Designing a minibinder against HydN

The site on HydN, an electron transport protein from Desulfovibrio, mixes nonpolar side chains with charged groups and the exposed backbone of a cysteine-rich loop. A binder has to cover the nonpolar surface while offering partners to the polar groups it takes out of water. All structures and outcomes here come from computation, not measurement.

Target sequence: MKKRIAANPGRCIGCRTCEIACALAHSELRIEDMTASDFKARVAILKYEDISTPVACRQCEDAPCAAACPCGAIVVNSESVTVLREKCIGCKACIMACPYGVMRVTSHRVRRTVCGKPLGYSQKALAQKCDLCASVPEGPSCVRACPTNVLFVVEDETVQPAGTVAFQ

Starting design, an 81-residue helical minibinder: QSPEEYFQSHLSPEAFRYARRIHRRIKRVRRRGSVTREDRLEVERLMEDFLEVPTALDLVNYMYLPSGKSPEEMKKIRRNQ

Co-folded model of the target and the binder:
Amino acid sequence: MKKRIAANPGRCIGCRTCEIACALAHSELRIEDMTASDFKARVAILKYEDISTPVACRQCEDAPCAAACPCGAIVVNSESVTVLREKCIGCKACIMACPYGVMRVTSHRVRRTVCGKPLGYSQKALAQKCDLCASVPEGPSCVRACPTNVLFVVEDETVQPAGTVAFQ
Amino acid sequence: QSPEEYFQSHLSPEAFRYARRIHRRIKRVRRRGSVTREDRLEVERLMEDFLEVPTALDLVNYMYLPSGKSPEEMKKIRRNQ
Repeated sequence: MKKRIAANPGRCIGCRTCEIACALAHSELRIEDMTASDFKARVAILKYEDISTPVACRQCEDAPCAAACPCGAIVVNSESVTVLREKCIGCKACIMACPYGVMRVTSHRVRRTVCGKPLGYSQKALAQKCDLCASVPEGPSCVRACPTNVLFVVEDETVQPAGTVAFQ
Repeated sequence: QSPEEYFQSHLSPEAFRYARRIHRRIKRVRRRGSVTREDRLEVERLMEDFLEVPTALDLVNYMYLPSGKSPEEMKKIRRNQ
């Protein structure tokens, strides 16, 4: 059963704390090596008139981004739609394919290691999207960071919890 | 330790002024239970100014605000390999 990040837009103040949390959770750089431009979020605040809301990947069953990827870098599995960084060539086809506008291709400094020893950094253009913070034991960083409790995890049973609104 | 005390001790002076004002607005919204247009506009302006502050450390330390965990604790979540 696939999960996704949902939002209650009425509670969002637009503070972008979720973006910072997401970027921090996914950065491979050490703090002393980071600059502000290295914060690349996989969730973004969408603003429209009097409303703001965080927007993230909906973990589609029929993932258009995966279908559009020429290198097989985007894989649909039972938990999520996953980007395999080592296969990504940065072509941006996935951006064109996503109907929700939540796919990004950005340049990243990535730590290079050989046999456990760091060898500096290389520059790589990578597709990125929400992965439900798969490597974070406490769960999605954006959910935990939201100061007005806008974000939550919903399961893909097609029924939303009573009194909440999943971001569509 | 209160979020304002945390910010004062861990942010540069420029970042602190913006973060404090953002946090105060957030607290007001949480107490009131609703968000107004004025709340969104003020936070948007303050956050745009806050993000112009140049240090990654200021951004990391800002993350203390809602989680109750330090920025270092938040980064550990990403893993050991």

Substitutions always refer to the binder. Each mutant is built on and compared with the working design, the best so far.

The first mutant is R37K/E44L. In the third helix, R37 lies against target D50 and E44 forms a salt bridge with target K47. Computed binding goes down sharply, and the model finds no reliable placement for the binder. Losing the salt bridge is a plausible cause, but the two substitutions cannot be separated.

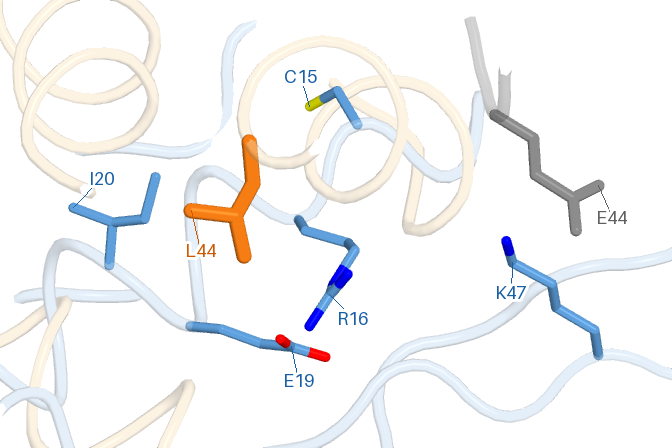
E44L laid onto the earlier design's pose near target C15, R16, E19, I20 and K47, with the old side chain gray, the new one orange and target residues blue. Each close-up shows one of several predicted models, with close polar atoms joined by dashes; only those that persist from model to model count as bonds in the text.

V43F changes a third-helix valine that rests on target I13 and C15. The mutant scores far below the working design and has no dependable pose. The ring is probably too large for the space against this loop.

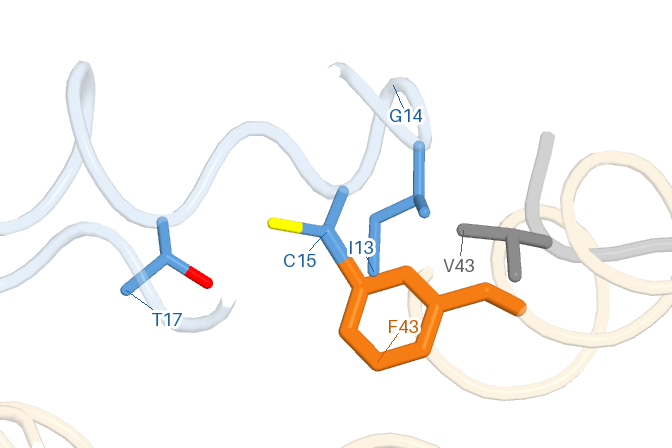
V43F beside target I13, G14, C15 and T17.

In the fourth helix, M63Y replaces a methionine touching target I20, A21 and L24. It is predicted to impair binding severely, and its placement is uncertain. A flexible methionine may follow this nonpolar helix face in a way that a rigid, hydroxyl-bearing ring cannot.

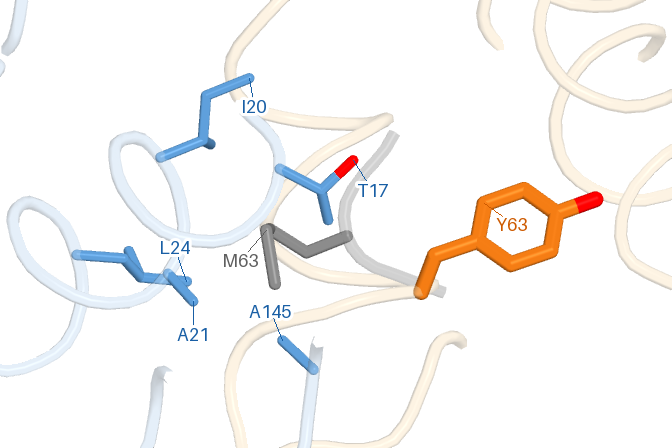
M63Y laid onto the earlier design's pose, with target T17, I20, A21, L24 and A145.

R37E reverses the charge of the arginine next to target D50. The calculation strongly disfavors it and settles on no clear complex. Repulsion between neighboring carboxylates is the likely reason.

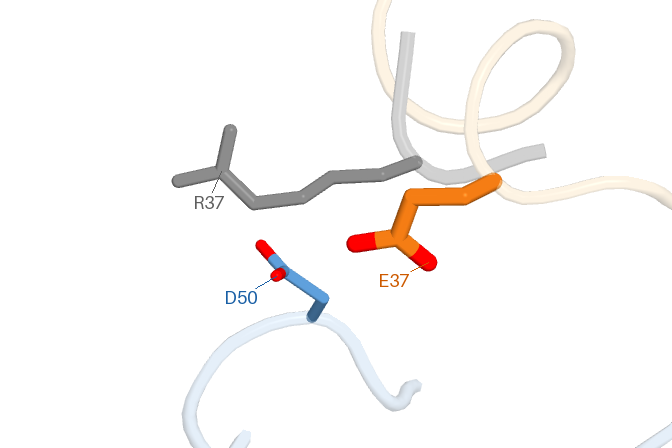
R37E next to target D50.

S12T adds a methyl group to a loop serine that has no lasting contact with the target. The mutant scores above the working design, and S12T is carried forward. The threonine makes no steady contact either, so the interface does not explain the gain.

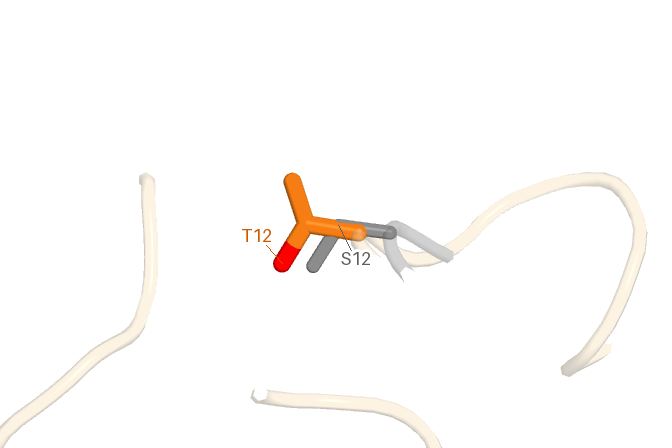
S12T, with no target residue close enough to draw.

E44A/N80R alters the glutamate paired with target K47 and a tail asparagine lying on target P137. By the model, this mutant is much less likely to bind, and no trustworthy pose emerges. Both mutants lacking E44 fare badly, which suggests that its charge matters, although each carries a second substitution.

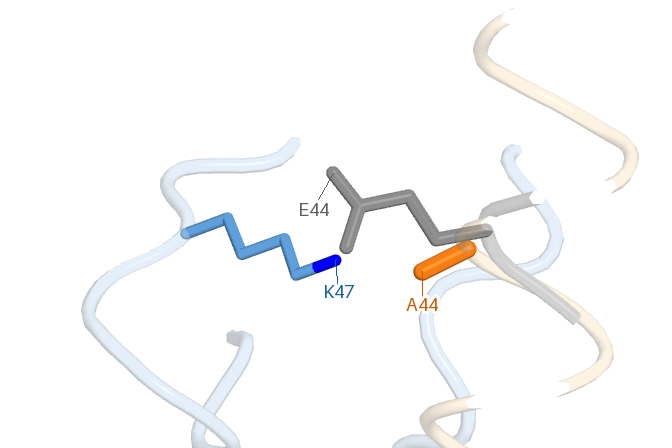
E44A next to target K47.

F16L/P54A changes a second-helix phenylalanine with no steady target contact and a loop proline that grazes target A36. Computed binding goes up, and both substitutions join the working design. Contacts at these positions stay the same. Replacing proline may relax the loop before the fourth helix, but this pair alone cannot assign the credit.

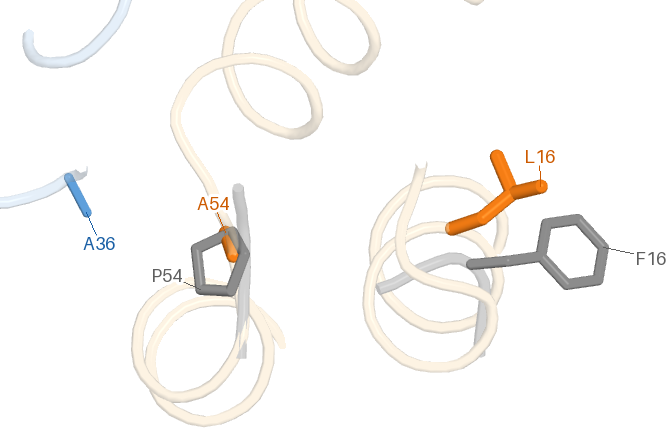
P54A and F16L, with target A36.

V43L/Q81E alters the valine on target I13 and C15, along with the terminal glutamine, which brushes target L24 and V136. The pair is predicted to impair binding greatly. L43 keeps only target I13, E81 has no stable partner, and the binder shifts, taking V29 off target I13 and V60 off target L24. The longer leucine may push the helix out of place, though the added terminal charge could also contribute.

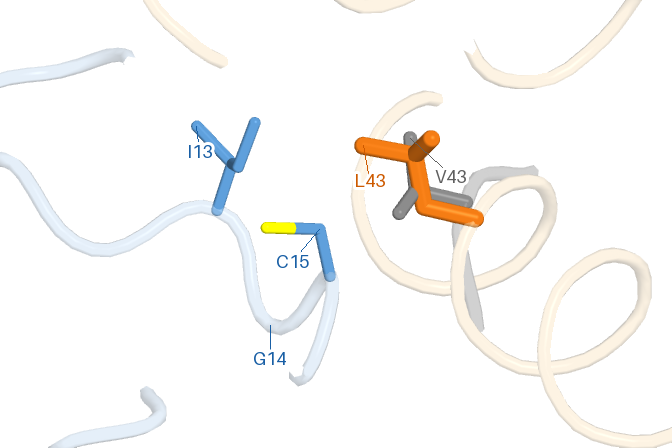
V43L beside target I13, G14 and C15.

A56S puts a hydroxyl on a fourth-helix alanine that sits against target M34 and F39. It scores below the working design. The serine keeps those contacts and hydrogen bonds to the backbone of target I31, while binder V35 and I77 pick up target C12 and A25, respectively. The new bond may not repay the cost of removing water from a hydroxyl in nonpolar surroundings.

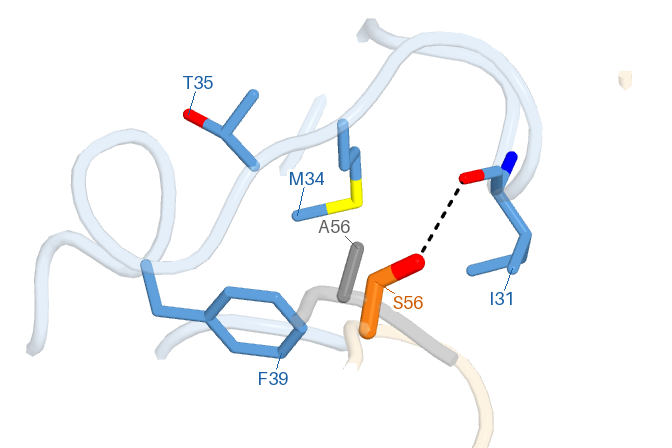
A56S among target I31, M34, T35 and F39.

V29L lengthens a second-helix valine that touches target I13. Computed binding drops steeply. Leucine still touches the same residue, so the contacts offer no explanation, though crowding is possible.

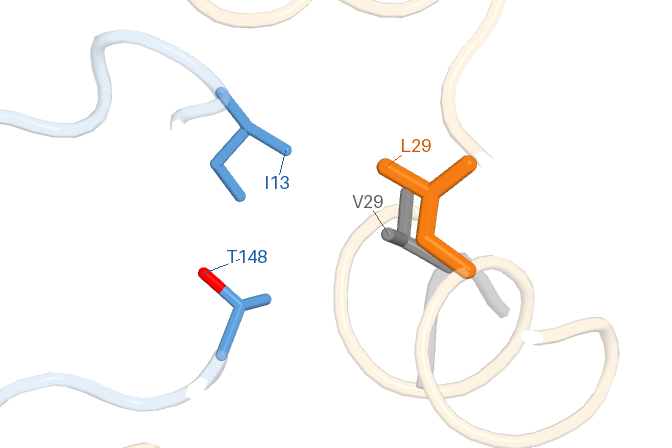
V29L near target I13 and T148.

V43I/A54F enlarges both the valine on target I13 and C15 and the loop alanine at the edge of target A36. The mutant is heavily disfavored by the calculation. I43 retains only target C15, and F54 finds no steady contact. Either could be responsible, but every larger residue tried at position 43 accompanies a large loss, consistent with a tight fit.

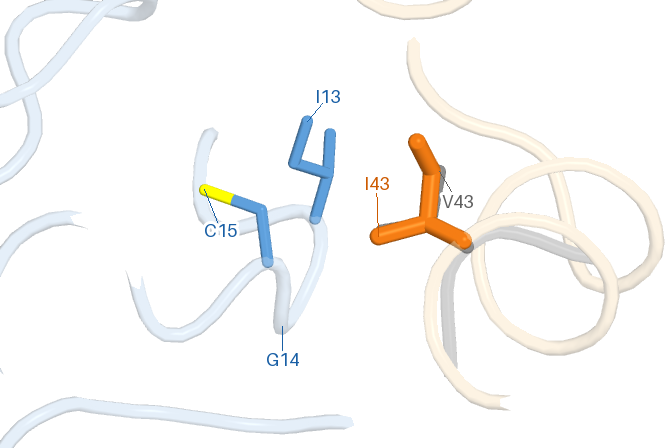
V43I beside target I13, G14 and C15.

R78S shortens a tail arginine that leans on target I31. Computed binding is essentially unchanged, and the working design keeps R78. The serine has no regular contact with the target, which suggests that the arginine's packing adds little in this design.

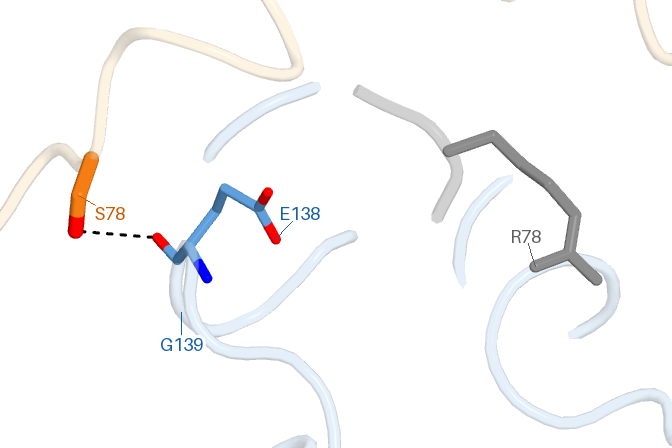
R78S with the old binder laid onto the new pose, near target E138 and G139.

V29I/A56S changes the valine on target I13 and the alanine on target M34 and F39. The model makes this mutant far less likely to bind. Both positions keep those partners and S56 hydrogen bonds to the backbone of target M34, but binder I26 loses target C15. Since A56S alone costs less, extra bulk at position 29 probably adds to the damage, in line with V29L.

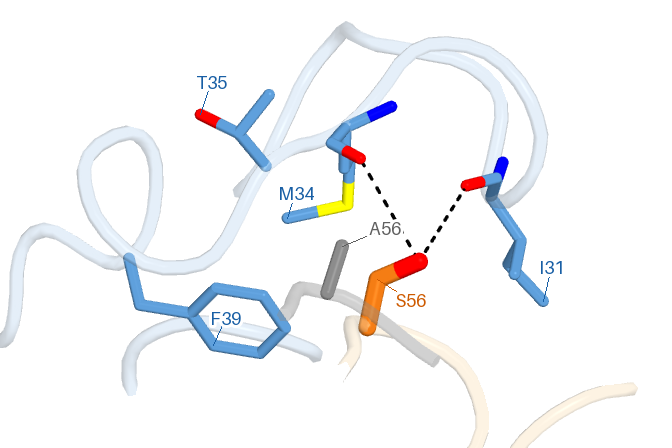
A56S in the double mutant, among target I31, M34, T35 and F39.

A54P restores proline where alanine just reaches target A36, leaving L16 in place. It scores far below the working design. Proline touches target A36 just as lightly, and binder L51 gains contact with target R16. This reversal isolates position 54 and supports a role for P54A in the earlier gain, perhaps through backbone freedom.

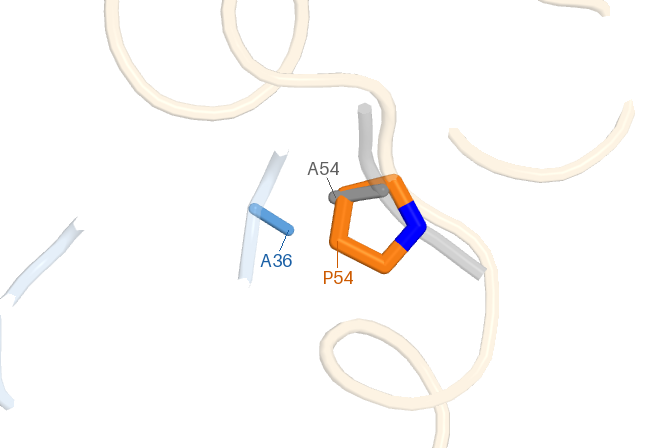
A54P near target A36.

P66M replaces a fourth-helix proline that has no persistent target contact in the working design. It is predicted to improve binding and is carried forward. M66 lies on target T17, binder V35 and V60 gain target C12 and F39, respectively, and binder K69 hydrogen bonds to the backbone of target R144. Meanwhile, V29 leaves target I13. Methionine may help both by reaching farther and by allowing a more regular helix.

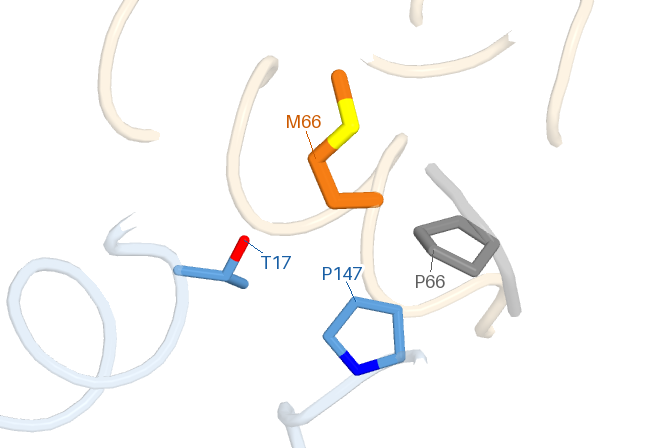
P66M with the old binder laid onto the new pose, near target T17 and P147.

Y62F removes the hydroxyl from a fourth-helix tyrosine that hydrogen bonds to the backbone of target C15 and rests on target I20. The mutant scores about level with the working design and is not kept. Phenylalanine preserves the packing without the hydrogen bond, so that bond seems to bring little net benefit.

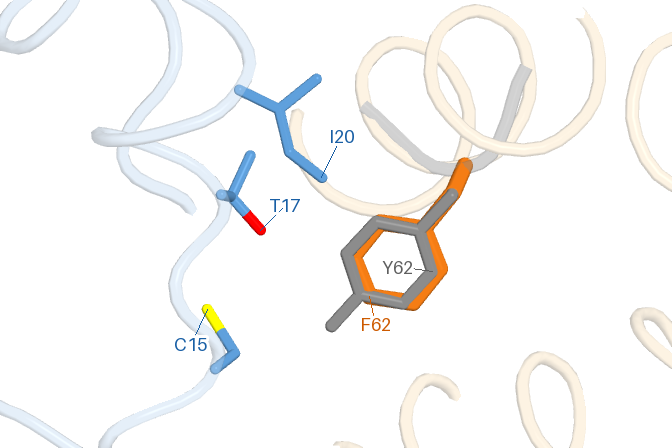
Y62F near target C15, T17 and I20.

M47E puts a negative charge in the third helix, where methionine lies along target R16. Computed binding holds about steady, and M47 stays. E47 keeps the packing and forms salt bridges with target R16 and K47, but binder E44 loses its bridge to target K47 and binder R40 comes off target I13. The gains and losses may cancel.

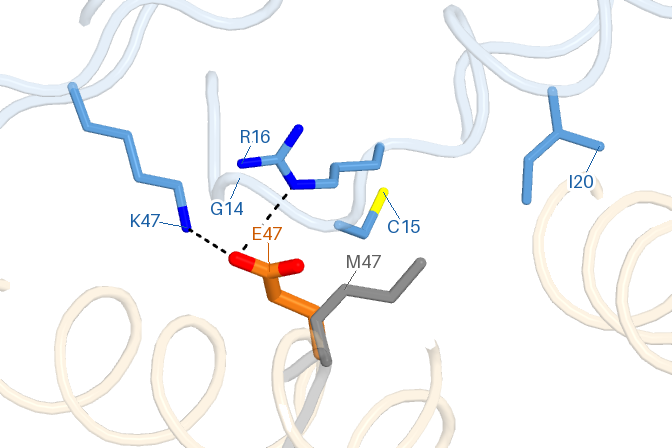
M47E among target G14, C15, R16, I20 and K47.

The best design overall carries S12T/F16L/P54A/P66M. It scores far above the starting design, and its interface is predicted with confidence.

Final sequence: QSPEEYFQSHLTPEALRYARRIHRRIKRVRRRGSVTREDRLEVERLMEDFLEVATALDLVNYMYLMSGKSPEEMKKIRRNQ

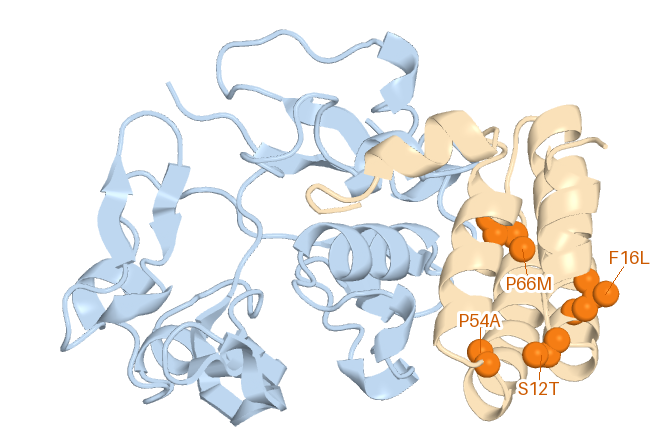
The whole final complex, with the target pale blue, the binder pale orange and the side chains that differ from the start as orange spheres.

The predictions favor compact nonpolar packing around target I13 and C15, supplied by binder I26, V35 and V43. Valine is preferred at binder positions 43 and 29, where every mutant with a larger residue scores far lower. Along target T17, I20, A21, L24 and F39, the fourth helix carries the interface through A56, L59, V60, Y62, M63 and M66. There the model favors alanine over serine at 56, methionine over tyrosine at 63 and methionine over proline at 66, and it accepts either tyrosine or phenylalanine at 62.

Around this nonpolar center, the predictions favor complementary charges: arginine at 37 facing target D50, and probably a carboxylate within reach of target K47. Binder position 47 accepts methionine or glutamate. The features to avoid, by the calculation, are proline at 54, a negative charge at 37 and added bulk against the cysteine-rich loop. A new hydrogen bond or salt bridge is not in itself enough to raise computed binding.